The binder covered a stretch of β-sheet on an acetyltransferase (GNAT) family protein from Cytobacillus, along with neighbouring loops and helices. Its first strand paired with an exposed strand edge of the target, while its other strands and loops lay across the adjoining surface.

Target sequence: MEEIGQAIIYQETYIVIKDKVTVAAFTLLSKQSEWDKHIWGSDISSRSLYIHRLAIIPTYMKKGIGRSILTWIQDNEIDKEYLKLDCVSDNIKLNNFYKYNDFELVGVTDGHSKYQKSIKKN

Starting minibinder, 71 residues: MSKFEIIPGAKSEEEIKIGKRTYVLLRYRDKFLGKNEYLLFLLEGNSGYFISISYDFNEIKKVIEKLREEN

Predicted structure:
């Protein structure tokens, strides 16, 4: 069972610490919020993990913290098949960040760009 | 190389509405210093935008009051 990653705790807000300093926070949902249902439509399959409220302290934004968080999620999620999120369409930095992290833009709803990425499994 | 930890379980979360905007205040225990730390960010859809972080809740209160004055 050494190949199985640690199960992610759902509906949980995580604190990210680098060298004993808090650098980010994010929330993971296994169920769509009302906002997610509005943006994505209802997801009956329950195969998606929704990333909420990803906030990175600005002095760490260029240091790969975001990519490390996304990698950690993918390495430790054992059940869900997709990562999903949205961001304001005119926020150039966030849209570029998800693009450079191999998310697919799948549409725009209510001024928000919708992104998804397949979670790779071993 | 990087020492990097992802820790579940903020001790509390509070949504604060100011004007048309919603902010989130997180409180969590910094186990290395043995005291609470506070993170304030703007919430927009699924996105969080950093506003302030401090071990001193009075500093966070000042930021919140300034946001209220601006709205």
């Amino acid at each position: 069972m050494e190949e199985i990653g640690q199960a992610i705790i759902y509906q949980e807000t995580y604190i990210v610490i680098k060298d004993k300093v808090t650098v980010a926070a994010f929330t993971l949902l296994s169920k769509q919020s009302e906002w997610d249902k509005h943006i994505w439509g209802s997801d009956i399959s329950s195969r998606s993990l929704y990333i909420h409220r990803l906030a990175i302290i600005p002095t760490y934004m260029k240091k790969g913290i975001g990519r490390s968080i996304l990698t950690w999620i993918q390495d430790n999620e054992i059940d869900k098949e997709y990562l999903k999120l949205d961001c304001v369409s005119d926020n150039i930095k966030l849209n570029n960040f998800y693009k450079y992290n191999d998310f697919e833009l799948v549409g725009v709803t209510d001024g928000h760009s919708k992104y998804q990425k397949s979670i790779k499994k071993n | 190389m990087s020492k990097f930890e992802i820790i579940p379980g903020a001790k509390s979360e509070e949504e604060i509405k100011i004007g048309k905007r919603t902010y989130v205040l997180l409180r969590y225990r910094d186990k290395f210093l043995g005291k609470n730390e506070y993170l304030l960010f703007l919430l927009e859809g699924n996105s969080g935008y950093f506003i302030s972080i401090s071990y001193d809740f009075n500093e966070i209160k000042k930021v919140i009051e300034k946001l209220r004055e601006e709205n």

Every structure and outcome here was predicted, with no binding measurements behind it. A script chose each round's mutations and applied them to the running best. Residues belong to the binder unless marked as the target's.

Round 1 tried I6L, which underperformed the starting design in silico. On the first strand, I6 had nestled against target Y14, V16, F26 and W72. Leucine kept the others but lost target Y14, suggesting that this hydrophobic patch was sensitive to where the side chain branched.

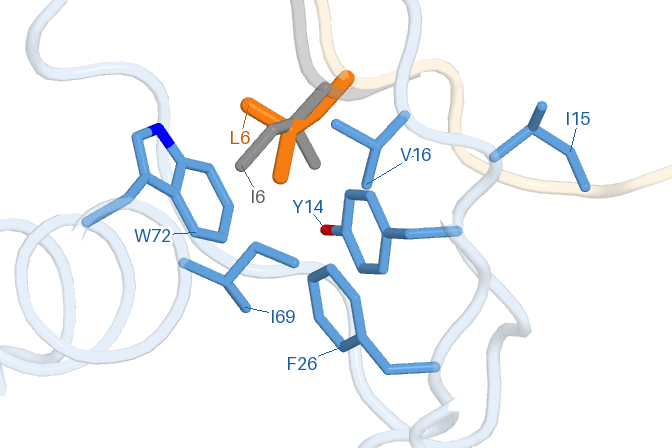
I6L near target Y14, V16, F26 and W72, with the old side chain gray, the new one orange and target residues blue. Dashes in these pictures mark polar contacts in a single prediction; the description keeps to bonds found in a majority of the models.

In round 2, E5L+F32Y was disfavored by the calculation. Position 5 still paired with target I17 through its backbone. The loop residue F32 had rested on target I17 and K20, whereas the more polar tyrosine found no lasting contact. That loss may have mattered, though neither mutation was tested alone.

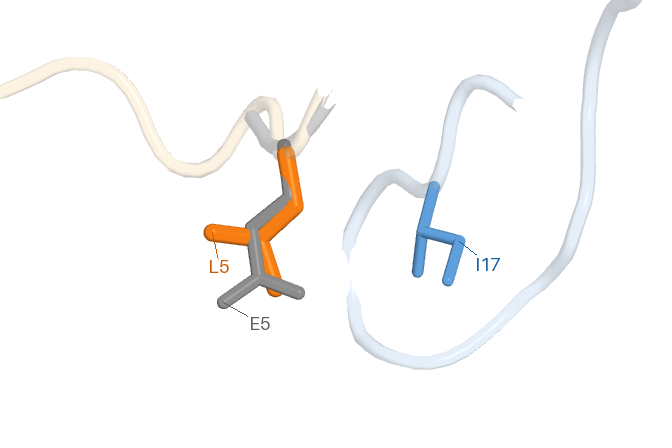
E5L beside target I17.

Round 3 introduced N46D, and the modelled interaction got weaker. From its loop, N46 had hydrogen-bonded to target D36, H52 and D86. Aspartate kept the histidine bond but placed a negative charge beside both target carboxylates, making repulsion a likely cause.

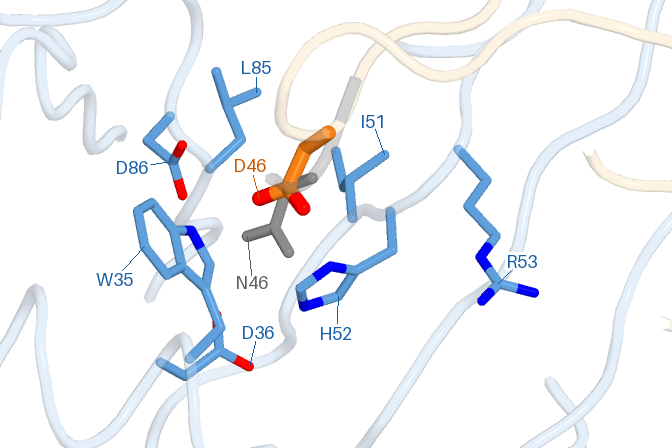
N46D among target D36, H52 and D86.

Round 4 combined I6L+N46L and was predicted to be severely damaging. The binder could not be placed reliably, so there were no new contacts to interpret. Since I6L alone had cost less, the further damage probably came from putting leucine, whose side chain cannot hydrogen-bond, into the polar site around position 46.

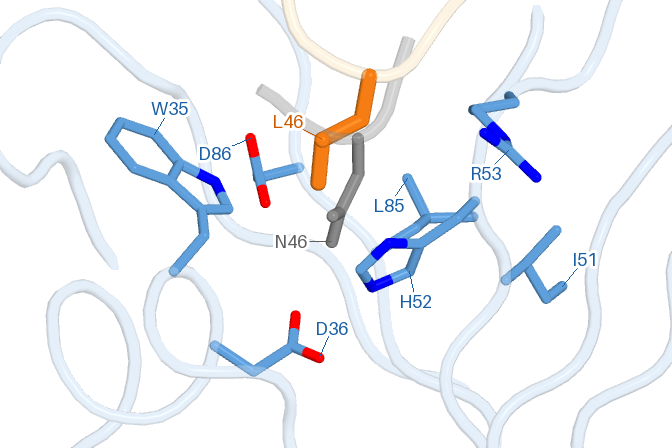
N46L with target D36, H52 and D86.

In round 5, N46S outperformed the starting design in silico and became the running best. Serine gave up the hydrogen bonds to target D36 and H52, but kept the backbone pairing with target R53 and bonded to both the side chain and backbone of target D86. A small, neutral hydroxyl apparently fitted this acidic site better than the amide.

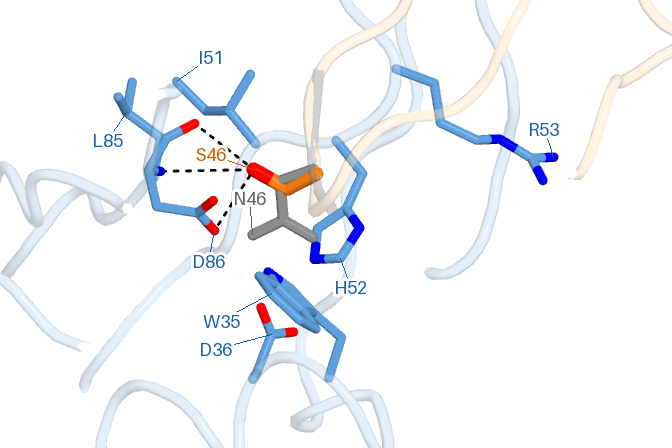
N46S near target H52, R53 and D86.

Round 6 tested E5F+S46N, which the calculation disfavored. Phenylalanine added nothing to the backbone pairing with target I17, and the restored asparagine lacked serine's bond to the backbone of target D86. This was consistent with undoing the previous gain, although E5F could also have contributed.

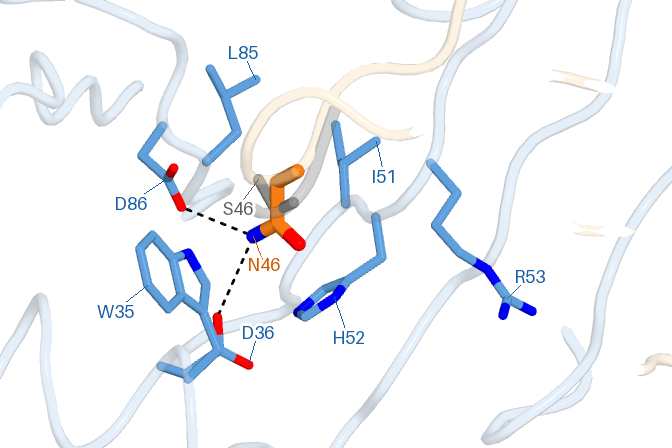
S46N beside target H52, R53 and D86.

E15Q+L43I, in round 7, was predicted to be tolerated, with no clear change, and was not kept. On the second strand, E15 had only grazed target R53, and glutamine made no stable contact. On the fourth, isoleucine leaned against that arginine much as leucine had.

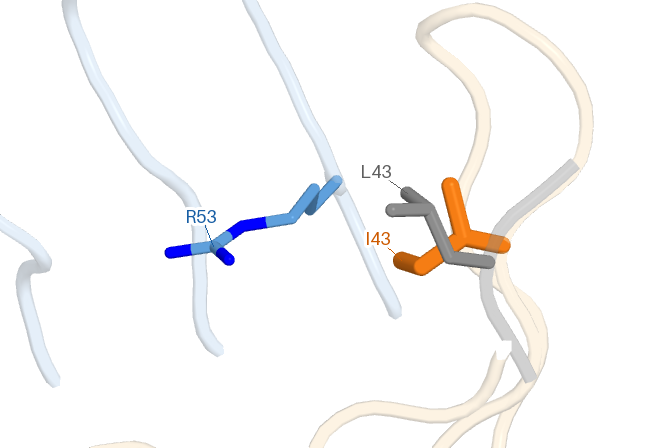
L43I next to target R53.

Round 8 brought I7S+G48A, and the modelled interaction got stronger. Both mutations joined N46S in the running best. Serine at position 7 lost the packing against target I17 but preserved the backbone bond to target I15. On the fifth strand, where glycine had hardly reached the target, alanine's methyl group settled against target R53 and A55. Filling that gap was a plausible benefit, but the two mutations were never separated.

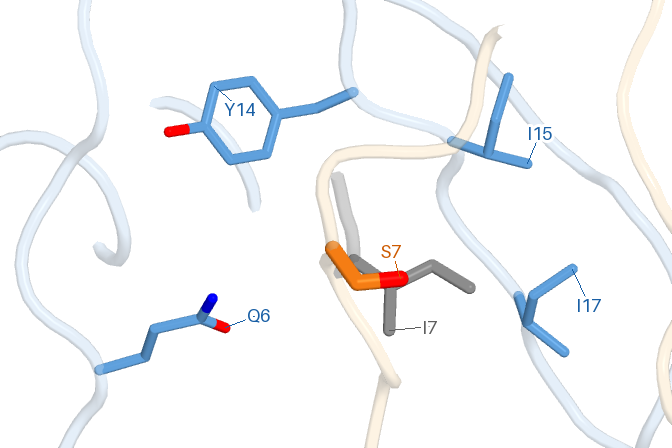
I7S alongside target I15 and I17.

In round 9, Y49L+F50L underperformed the running best by a wide margin in silico. Both positions lay on the fifth strand. Position 49 still touched target L94 but lost its hydrogen bond to target N91, while position 50 kept target I57 and lost target P58. Elsewhere, Y28 came away from target T22. The leucines seemed unable to replace the reach of the rings or the tyrosine hydroxyl.

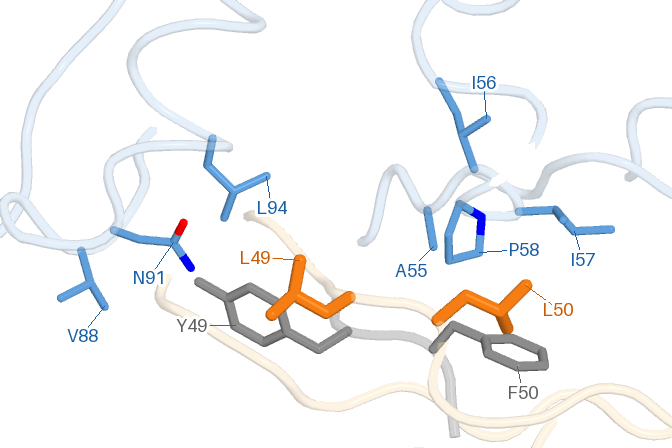
Y49L+F50L near target I57, P58, N91 and L94.

Round 10 tried V24Y+L26Q on the third strand, and the calculation strongly disfavored it. Valine had only brushed target R53, whereas tyrosine packed against it and formed a hydrogen bond. Glutamine largely gave up leucine's contact with target T13, and E13 lost its bond to the same threonine. Those losses may have outweighed the new contacts.

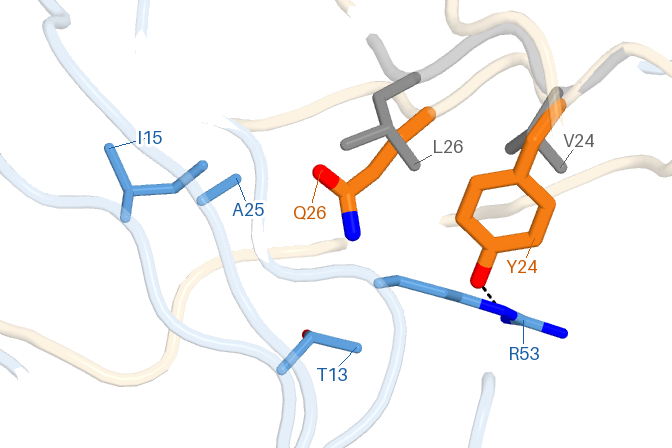
V24Y+L26Q with target T13, I15 and R53.

With R21K+F57L in round 11, the modelled interaction stayed about the same, and the running best stood. Position 21 on the third strand and position 57 in the helix had no persistent contact with the target before or after mutation, which fitted the neutral result.

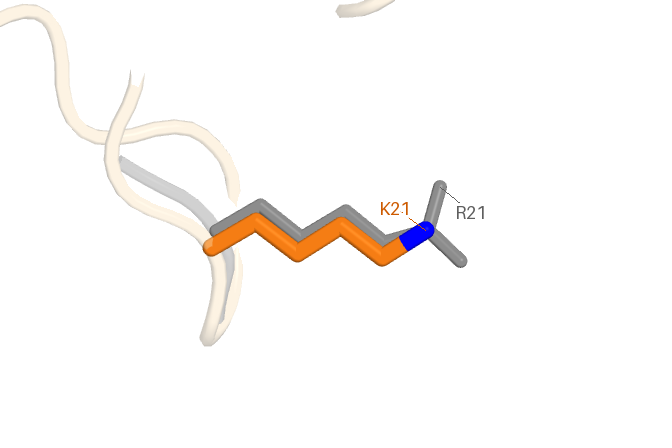
R21K, with no target residue close enough to draw.

Round 12 made S46V, predicted to be highly damaging. Valine packed against target W35, H52 and D86 and kept the backbone pairing with target R53, but serine's hydrogen bonds to target D86 disappeared. So did the bond from neighbouring S47 to that residue's backbone. Nonpolar contact appeared to be a poor substitute for a hydroxyl beside this carboxylate.

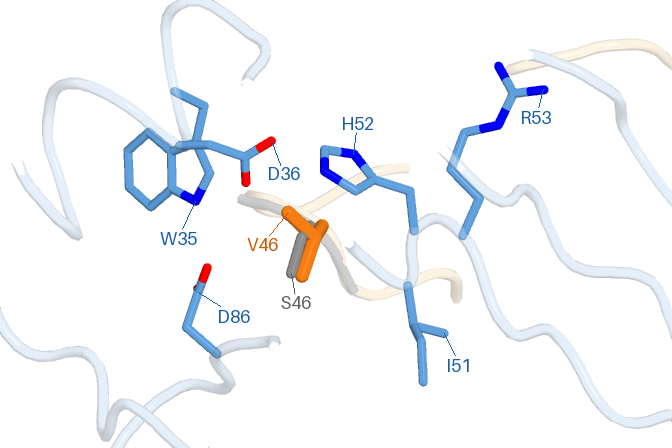
S46V among target W35, H52 and D86.

In round 13, S12T+S47D was predicted to be advantageous, and the pair was carried forward. Position 12, on the second strand, engaged the target with neither side chain. At the start of the fifth strand, S47 had bonded to the backbone of target D86. Aspartate instead packed against target C87, V88 and L94 and hydrogen-bonded to target N91 and the backbone of target V88.

A carboxylate is a good acceptor for amide groups, so S47D looked the likelier contributor, though it was not isolated. Contacts also shifted farther away: A10 gained a backbone bond to target T13, while E13 lost its links to target T13 and R53.

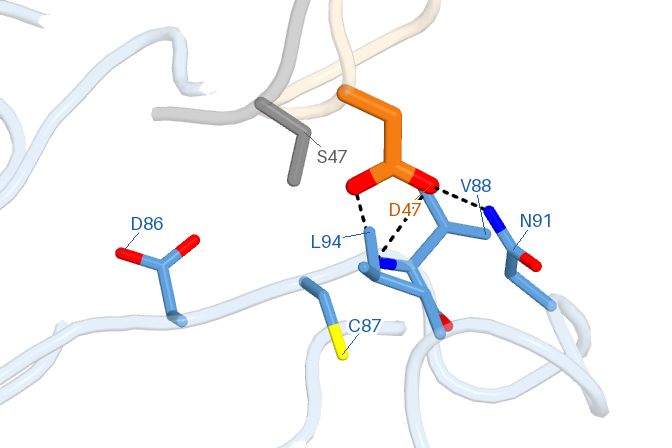
S47D near target C87, V88, N91 and L94.

Round 14 tested D47H, and the modelled interaction became much weaker. Histidine reached target L54 and bonded to target Y98 and the backbone of target D86, but abandoned aspartate's bonds to target V88 and N91. Next door, S46 lost the bonds it made to target W35 and H112 in the running best. The ring probably disturbed a polar network that spanned both positions.

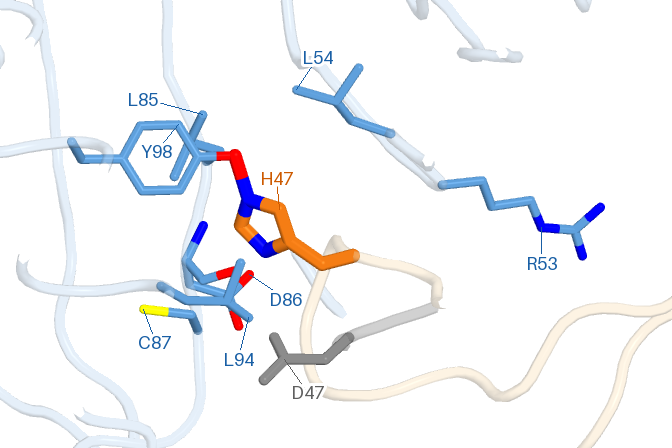
D47H with target L54, D86, L94 and Y98.

D47E+F50L followed in round 15 and was heavily disfavored by the calculation. Glutamate preserved the bonds to target V88 and N91 but no longer touched target C87. Leucine retained target A24, A55 and I57 while losing phenylalanine's contact with target I56. The salt bridge from E15 to target R53 also went. This round alone could not divide the cost between the mutations.

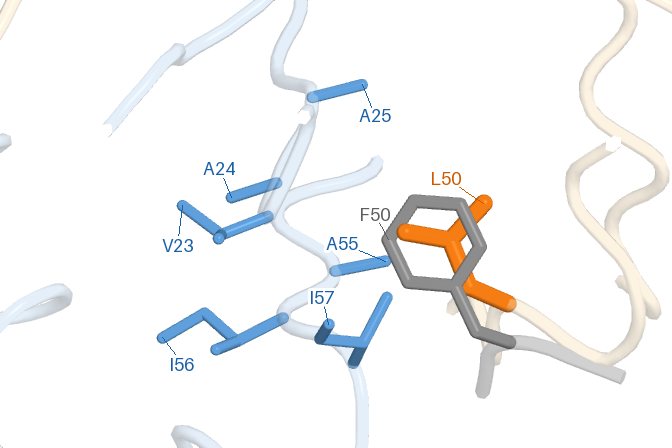
F50L beside target A24, A55, I56 and I57.

In round 16, D47F underperformed in silico. Phenylalanine found hydrophobic partners in target L54, M61 and L94, but could not reproduce the hydrogen bonds to target V88 and N91, and S46 lost its bond to target W35. The new packing may have partly compensated, though the contacts did not establish why this ring cost less than histidine.

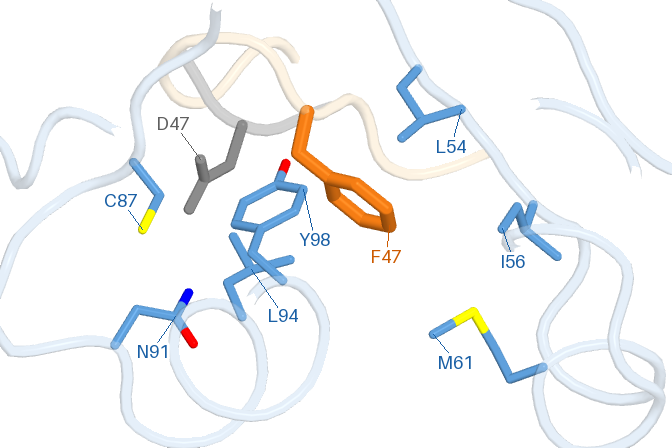
D47F among target L54, M61 and L94.

Round 17 applied D47E alone, and it was predicted to be damaging. The charge and the bonds to target V88 and N91 survived, but contact with target C87 was lost, as were the side-chain bonds from S46 to target W35 and H112. One extra methylene seemed enough to unsettle the adjacent loop. The drop was smaller than in round 15, implying that F50L had carried its own cost there.

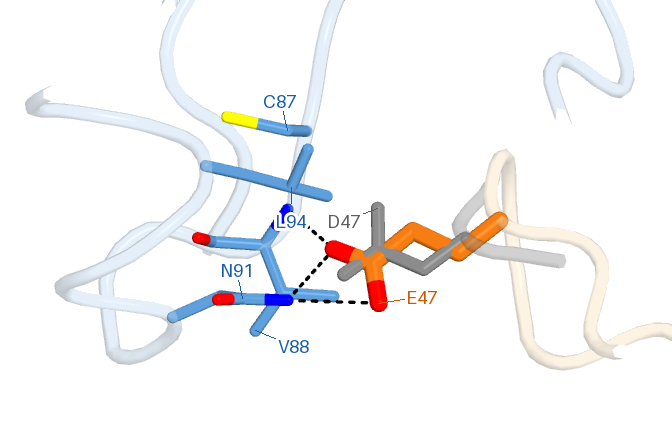
D47E next to target C87, V88, N91 and L94.

Round 18 introduced Y49K+F50Q, which greatly weakened the modelled interaction. Lysine lost tyrosine's bond to target N91 and found no steady partner. Phenylalanine had covered target A24, A55, I56 and I57, whereas glutamine reached only the last of these, and S46 let go of target W35 and H112. Flexible polar chains were probably a poor match for this largely nonpolar surface.

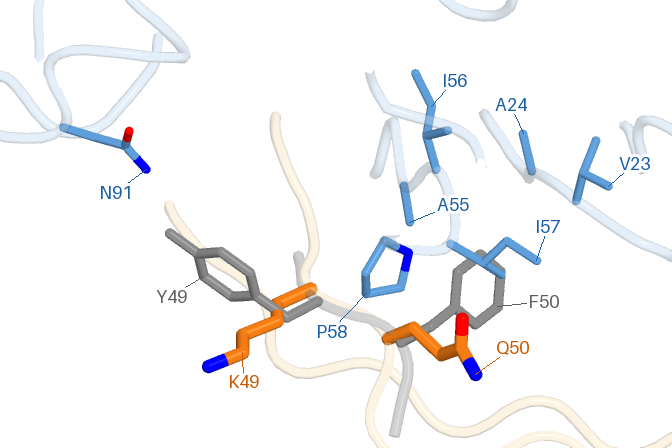
Y49K+F50Q near target A24, A55, I56, I57 and N91.

In round 19, the calculation disfavored F41L+Y49I. On the fourth strand, F41 had no stable target contact in the running best, and leucine only skimmed target R53 and A55. Isoleucine at position 49 lost the bond to target N91, while D47 lost its bond to the backbone of target V88. This again suggested a role for the tyrosine, without excluding an effect of F41L.

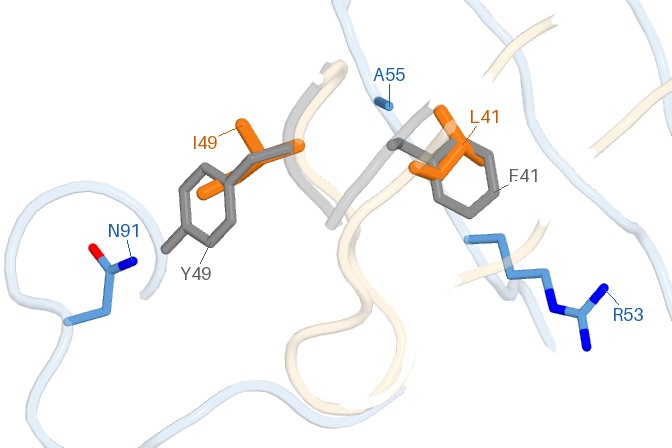
F41L+Y49I with target R53, A55 and N91.

The best design overall was the one from round 13, carrying I7S+S12T+N46S+S47D+G48A. It far outperformed the starting design in silico, and its interface was predicted with confidence.

Final sequence: MSKFEISPGAKTEEEIKIGKRTYVLLRYRDKFLGKNEYLLFLLEGSDAYFISISYDFNEIKKVIEKLREEN

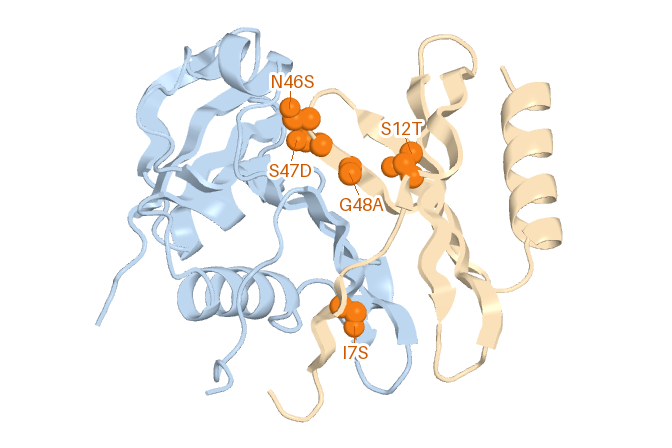
The whole final complex, with the target pale blue, the binder pale orange and side chains that differ from the start as orange spheres.

Taken together, the predictions favored a binder whose first strand and following loop paired with target T13, I15 and I17 through the backbone, with F4, I6 and P8 packed alongside. Isoleucine was preferred to leucine at position 6. The clearest preferences lay at positions 46 to 50. Position 46 did best with a small hydroxyl side chain bonding to target W35, D86 and H112, and position 47 with a short carboxylate reaching target N91 and the backbone of target V88. The favored design continued with alanine at 48 against target R53, tyrosine at 49 bonding to target N91, and phenylalanine at 50 over target A24 and A55 to I57, although those positions were only changed in paired mutations.

The calculations argued against an acidic or hydrophobic residue at 46, a longer or ring-bearing side chain at 47, and aliphatic or flexible polar replacements for the aromatics at 49 and 50. At positions 46 and 47, new hydrophobic packing was not predicted to make up for lost hydrogen bonds.